# Fitting a nanobody to a DUF1902 protein

A surface that mixes oily side chains with acids and hydroxyls poses a chemical problem: a binder has to cover the nonpolar patches without stranding polar groups away from water. Here that surface spanned strands and a helix of a DUF1902 domain-containing protein from Comamonas, and the binder was a nanobody. All structures were modeled, and every effect on binding is an estimate that no experiment has checked.

Target sequence: MFNGYRVGWPLWKTVARTGAPIRFRVLVHFDEESKTLWADSPDIDGLVVSGNNMDELRAAALSSANDLLDLELNTHKIHAQPDLGIDNNCVHA

Starting nanobody: QVQLQESGGGLVQPGGSLRLSCAASGSVFDITWEGWYRQPPGKQREWVATINVRYGSTYADSVKGRFAISRDNAKNTVYLQMNDLKPEDTAVYYCNAMIRKKMSWGQGTQVTVSS

Backbone model:
């Protein structure tokens, strides 16, 4: 099943500007020293968010991605959808 | 390469207000975003708020509507305005910054909300 268009695929900027949903990966990290969660994205450079649980992380990722992409693509039509990768104990390459 | 120094903590009554400051020095042009965390007594450190230097702010559910994060770019200083304070807001508050995918932390400032 095609799960929607992804940031970084051919012509993704054109797809995103139409207001069609565009997906991006979110990698969740656990900082062992501070015992806190944070997340970044291999698809959206500069996206780094914090949250106290997966729901907060998803919401922060969604809001930040929409803001970043609206600014980058000079539009207000971005409808980004985060795909959270679950490895709560460490970052996997 | 970045040093973070929190200030503004103290003792305040429930319902009161307090403003925390976090001054950044060193390689401040590399900062992508800054945030506030807190560690209540006997609990894990938890996220409070984040501000990106180029776009909006996000807040933990427990503080939405009561706390506001802001930034003074000329002073390289981030603020956390805390209103309607409650005893559960008692914690050591830590400033952090994201620089080139690495988090830097301040030393913390104590906030105590007590009757």

Numbering runs sequentially along each chain, without an antibody numbering scheme. Every replacement was in the binder, made on the best design so far, called the working design.

## 1. Positions 52, 58 and 98

N52->I/T58->N/M98->L was computed to be strongly unfavorable. In the starting binder, N52 in CDR2 had no stable partner, T58 rested on target A60, and M98 in CDR3 lay against target V48. The variant could not be placed reliably, leaving the cause unknown.

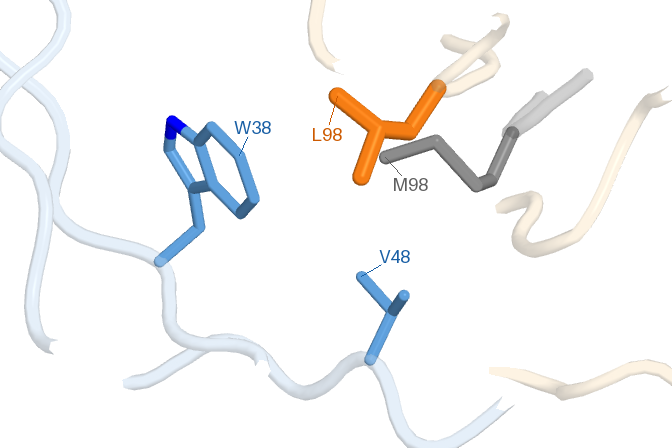
M98->L near target W38 and V48, with the old side chain gray, the new one orange and target residues blue. Here and below, any dashes link polar atoms that lie close in one sampled model; only those that persist from model to model count as bonds in the text.

## 2. Positions 56 and 101

G56->N/K101->E made little computed difference and was not kept. Where glycine had grazed target D67, asparagine hydrogen-bonded to S64 and D67 on the helix. However, neighboring binder Y55 lost its packing with target S64 and L68, perhaps canceling the gain. Position 101 had no lasting contact with either charge.

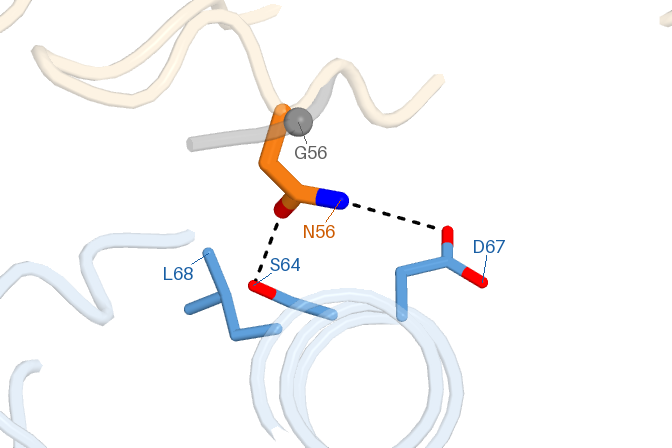
G56->N with target S64, D67 and L68, the old binder overlaid on the new pose.

## 3. Positions 33, 98 and 103

The combination W33->M/M98->L/M103->F was computed to be favorable and became the working design. In CDR1, M33 gave up tryptophan's hydrogen bond to the target V48 backbone but touched both V48 and V49. L98 added target W38 to its V48 contact, while F103 kept W38 and reached D31. Broader nonpolar coverage of the strands plausibly helped, though no single replacement could be credited.

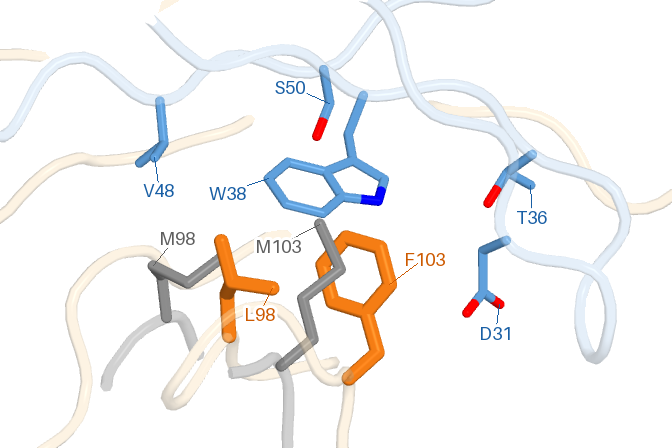
M103->F/M98->L with target D31, T36, W38, V48 and S50.

## 4. Positions 58, 98 and 103

T58->P/L98->D/F103->I proved strongly unfavorable in the computation. No dependable pose emerged. Aspartate put a charge where leucine had covered target W38 and V48, a likely cost, although proline's backbone constraints or the loss of the F103 ring could also have mattered.

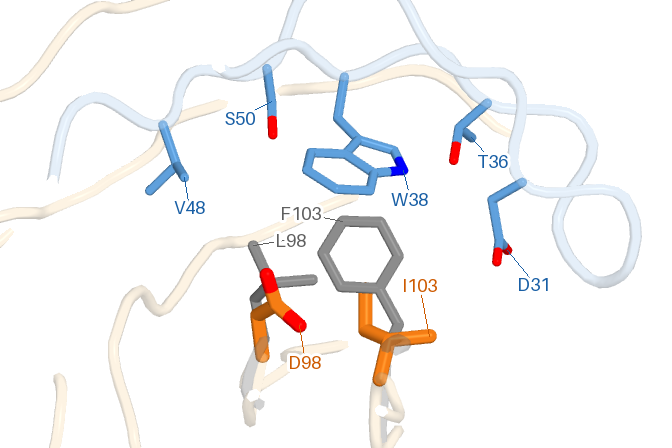
F103->I/L98->D overlaid on the earlier pose, near target W38 and V48.

## 5. Positions 52 and 58

For N52->Y/T58->I, the computed effect was strongly unfavorable. Tyrosine traded a hydrogen bond to the target G46 backbone for one to V48, and lay against G46, L47 and L68. I58 turned a glancing helix contact into packing with target S64 and D67. But the binder shifted, separating its M33 from target V49 and its framework Y37 from T36. The larger side chains may have disturbed the fit on the strands.

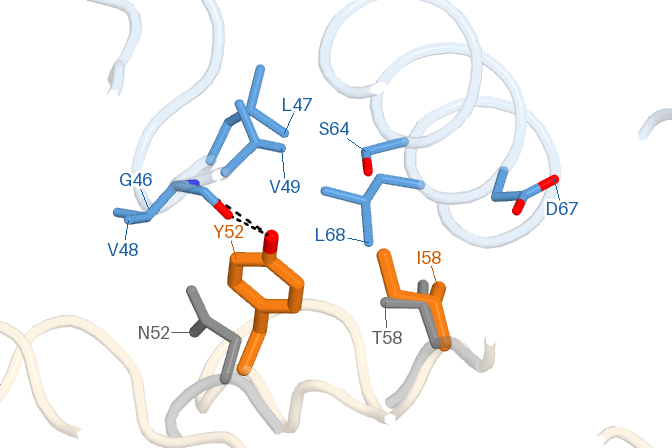
N52->Y/T58->I near target G46, V48, S64 and D67, the old binder overlaid on the new pose.

## 6. Positions 33 and 101

M33->Y/K101->W was also computed to be highly unfavorable. Y33 gained a hydrogen bond to target S50 but lost V49. Binder K101 had touched target W38 and formed a salt bridge with D40, whereas tryptophan merely leaned on that acid. Binder F103 also left target D31. The new rings apparently did not repay these losses.

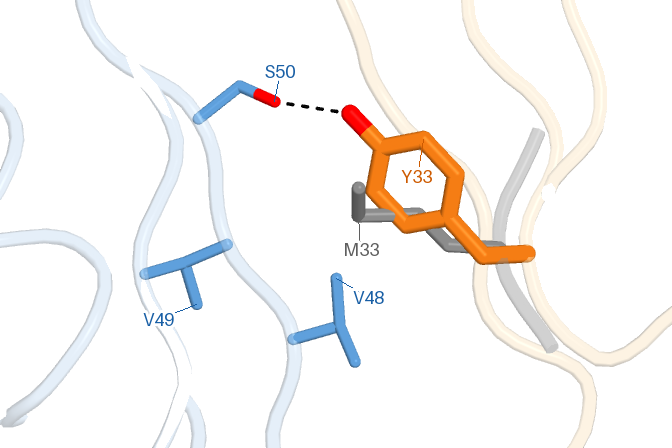
M33->Y with target V48, V49 and S50.

## 7. Positions 33, 55, 98 and 103

The computed result of M33->F/Y55->H/L98->F/F103->T was unfavorable. F33 lost target V49, and H55 hydrogen-bonded to target S64 instead of the V48 backbone. F98 retained leucine's partners, but small, polar T103 no longer covered target W38. Thinner packing on the strands was one plausible cause.

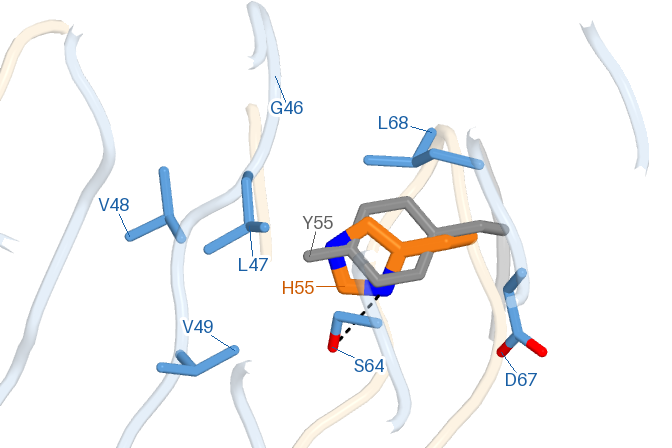
Y55->H with target V48, S64 and L68 among the surrounding residues.

## 8. Positions 32 and 102

T32->R/K102->T was computed to be favorable, and both replacements were carried forward. Threonine 32 had only brushed target V48; arginine lay against it and formed a salt bridge with D40. Its long chain and charged tip suited a nonpolar spot beside an acid. Binder K101 switched from target D40 to D87, and binder R54 paired with D45. Position 102 had no steady partner before or after, making R32 the likelier contributor.

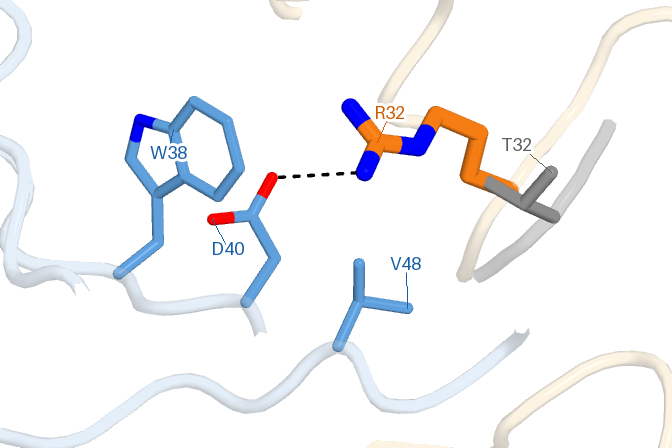
T32->R with target W38, D40 and V48.

## 9. Positions 55 and 98

Y55->F/L98->F came out as unfavorable in the computation. F55 extended tyrosine's contact with target L68 to D67 and L71, and F98 touched V48 as well as W38. Yet binder R32 lost both V48 and D40, the acid returning to binder K101. The added packing may have come at the arginine's expense.

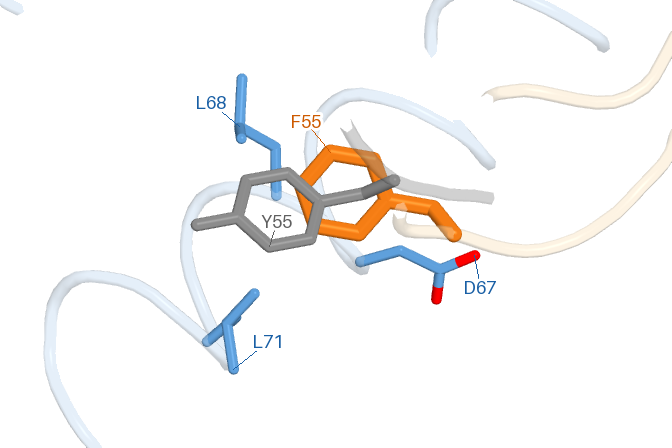
Y55->F with target D67, L68 and L71.

## 10. Positions 52, 57, 58 and 101

N52->I/S57->A/T58->N/K101->S had a strongly unfavorable computed effect. It removed the side chains that had met the target's G46 backbone, A60, W38 and D87; binder S57 had no steady partner. As in trial 1, which shared I52 and N58, there was no trustworthy pose to interpret.

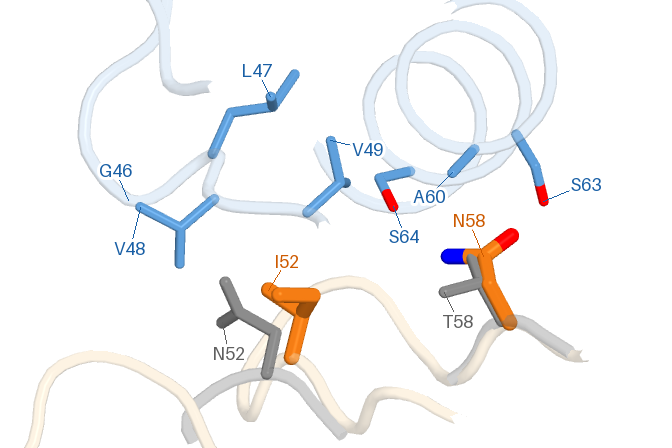
N52->I/T58->N overlaid on the earlier pose, near target G46, V48, A60 and S64.

## 11. Positions 50 and 54

T50->S/R54->F was computed to be roughly neutral and was set aside. Binder position 50 skimmed the target's S50 either way. F54 exchanged arginine's salt bridge with target D45 for nonpolar contact with L68, suggesting that this charge pair was replaceable.

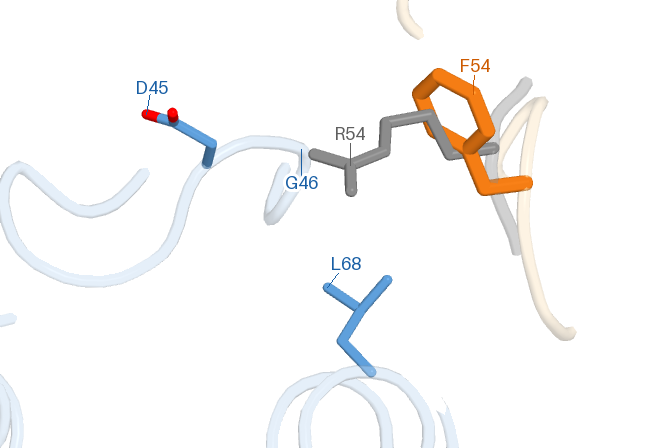
R54->F with target D45, G46 and L68.

## 12. Positions 32, 50, 54 and 98

Together, R32->P/T50->S/R54->K/L98->M were computed to be unfavorable. K54 preserved the bridge to target D45, M98 stayed on W38, and position 50 changed little. Proline, however, reached neither target D40 nor V48. Although binder K101 moved from D87 to D40, losing R32 seemed the most likely cost.

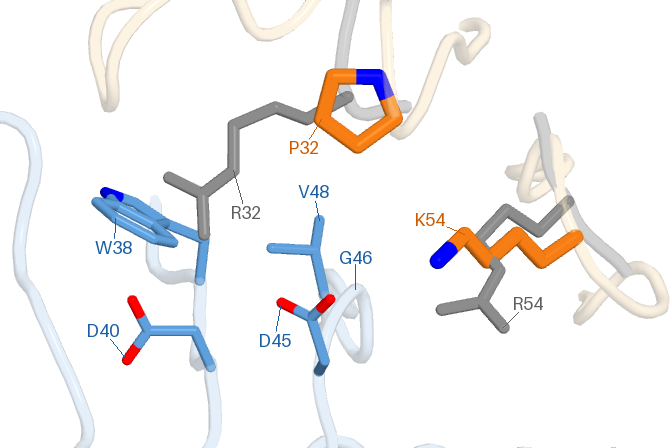
R54->K/R32->P with target W38, D40, D45, G46 and V48.

## 13. Positions 52, 55, 56 and 58

N52->I/Y55->G/G56->I/T58->N was computed to be favorable and gave a new working design. I52 swapped a hydrogen bond to the target G46 backbone for packing with V48. G55 relinquished target L68, while I56, formerly a glycine without a partner, covered S64, D67 and L68. N58 kept target A60 and added a hydrogen bond to S64. Binder R54 moved from target D45 to L71.

I52 and N58 had both appeared in the unfavorable trials 1 and 10. Moving the bulk from position 55 to 56 may have let the loop accommodate them, though those trials contained other replacements too.

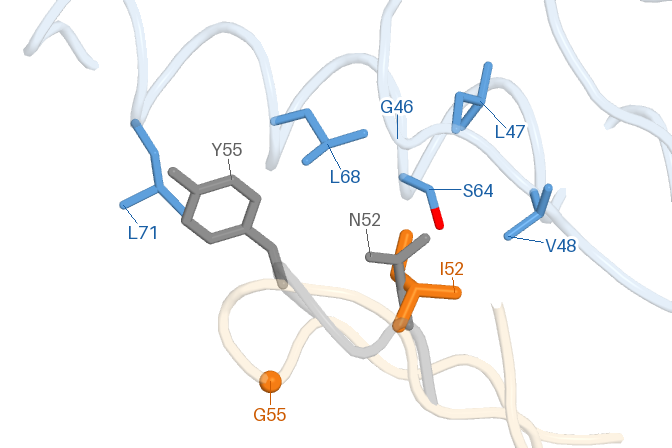
N52->I/Y55->G with target G46, L47, V48, S64, L68 and L71.

## 14. Positions 32, 53, 54 and 103

The computation rated R32->N/V53->I/R54->K/F103->I strongly unfavorable. N32 lost target D40 and V48, and I53 lost valine's faint contacts. The binder docked differently: K54 moved from target L71 to T36, and I103 left D31, T36 and W38 for L71. Removing both R32 and F103 probably undermined the original orientation.

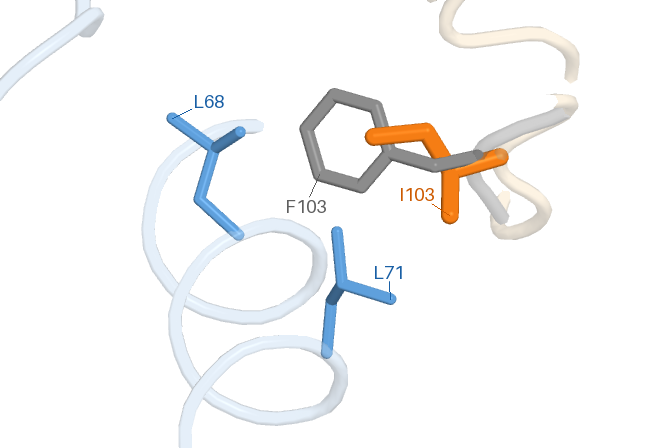
F103->I with target L68 and L71, the old binder overlaid on the new pose.

## 15. Positions 52, 56 and 98

I52->F/I56->V/L98->E was computed to be very unfavorable. F52 left target V48 for L47 and S64, and the shorter V56 lost D67. E98 still touched target W38, but brought a carboxylate to a nonpolar patch. Any of these could have contributed.

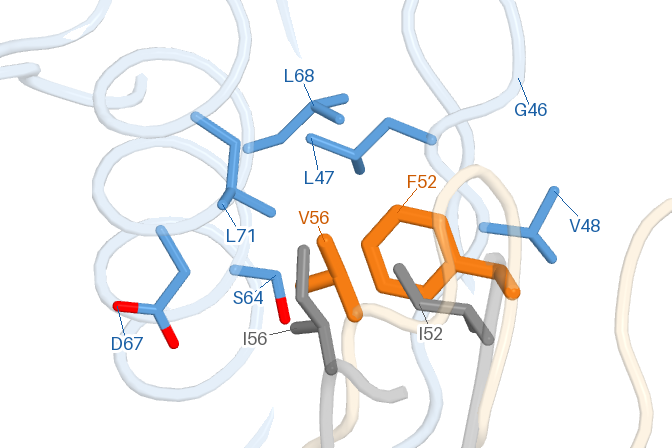
I52->F/I56->V near target L47, V48, S64, D67 and L68.

## 16. Positions 29, 53, 54 and 101

With F29->S/V53->R/R54->V/K101->S, the computed outcome was unfavorable. The binder adopted another pose, in which S101 hydrogen-bonded to target D67 in place of lysine's contact with W38. V54 left target L71 and only grazed S34 and S50, while binder S29 and R53 had no stable partners. The contacts did not reveal what drove the move.

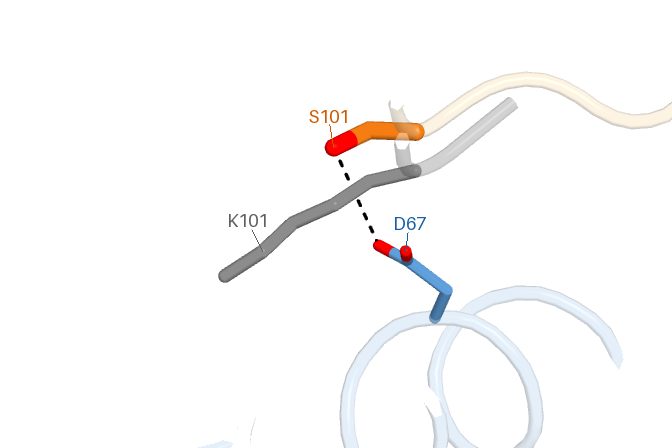
K101->S with target D67, the old binder overlaid on the new pose.

## 17. Positions 52, 53, 54 and 103

I52->V/V53->I/R54->K/F103->D was computed to be strongly unfavorable. V52 retained target V48 and I53 had no steady contact, but the binder reoriented, with K54 at target T36 and D103 at L71. This echoed trial 14, now with R32 intact. Losing the F103 ring was a plausible common cause, although both variants also carried I53 and K54.

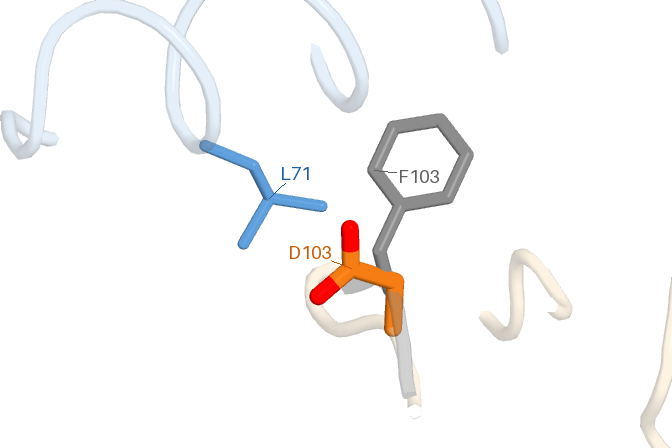
F103->D with target L71, the old binder overlaid on the new pose.

## 18. Positions 58, 98 and 101

A strongly unfavorable effect was computed for N58->L/L98->V/K101->I. Leucine could not supply N58's hydrogen bond to target S64, and both CDR3 replacements shortened side chains that had touched target W38. With the pose uncertain, these remained only possible explanations.

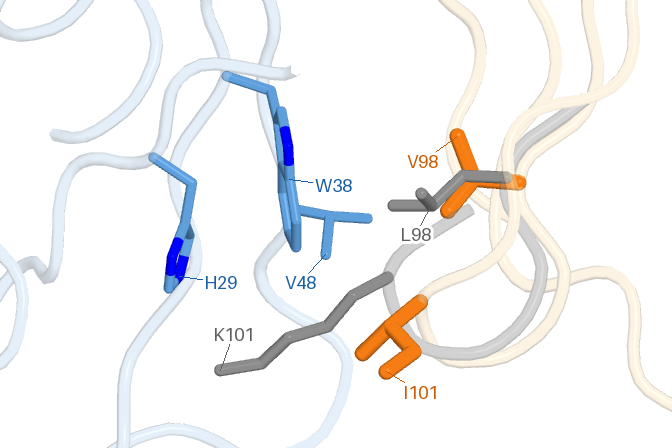
K101->I/L98->V overlaid on the earlier pose, with target H29, W38 and V48.

## 19. Positions 33, 58, 98 and 103

M33->F/N58->T/L98->I/F103->L was computed to be highly unfavorable. It altered the binder's partners for target V48, V49, S64 and W38 at once, and no reliable pose resulted. Keeping the strand-facing residues hydrophobic was not enough here, perhaps because shape mattered too.

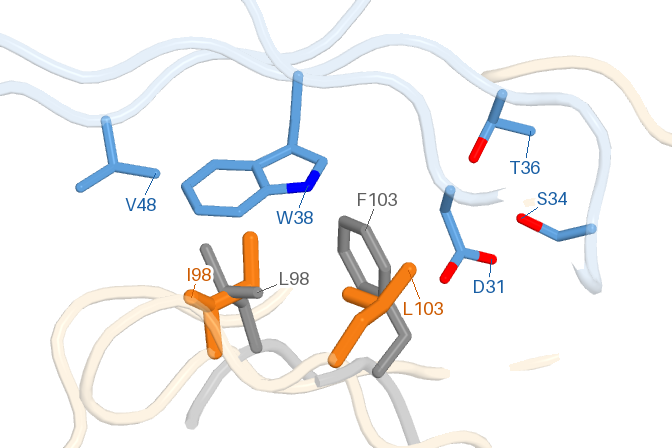
F103->L/L98->I with target D31, S34, T36, W38 and V48.

## What the predictions favor

The best design came from trial 13 and included the replacements from trials 3 and 8. It was computed to be far more favorable than the start, with a confidently modeled interface.

Final nanobody: QVQLQESGGGLVQPGGSLRLSCAASGSVFDIRMEGWYRQPPGKQREWVATIIVRGISNYADSVKGRFAISRDNAKNTVYLQMNDLKPEDTAVYYCNALIRKTFSWGQGTQVTVSS

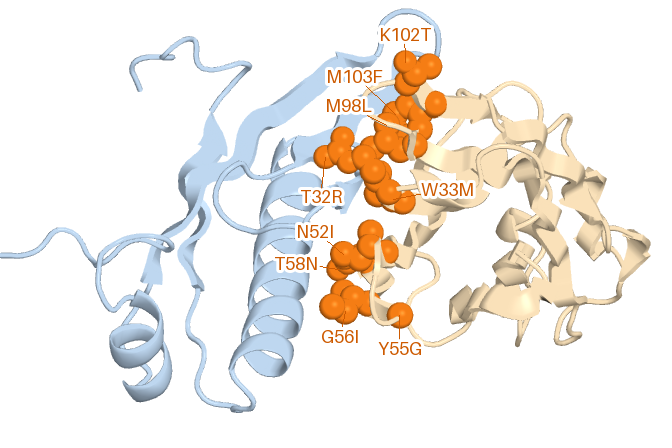
The final complex, with the target pale blue, the binder pale orange and side chains that differ from the start as orange spheres.

On the target's strands, the predictions favor well-fitted nonpolar side chains: binder M33 and I52 against V48, and leucine at 98 with an aromatic ring at 103 against W38. They also favor a long, positive residue at 32 that spans target V48 and D40. Along the helix, they favor isoleucine at 56, beside glycine at 55, to cover target L68, and an amide at 58 to hydrogen-bond with S64. Binder framework residues Y37, R45, W47 and W105, never varied, completed the interface around target S34, T36, S50 and E56.

The predictions argue against aromatic rings at binder positions 33 and 52, acids at 98, smaller residues at 103, and giving up R32. Because replacements always came in groups, these preferences are inferences, and they may depend on the neighboring residues.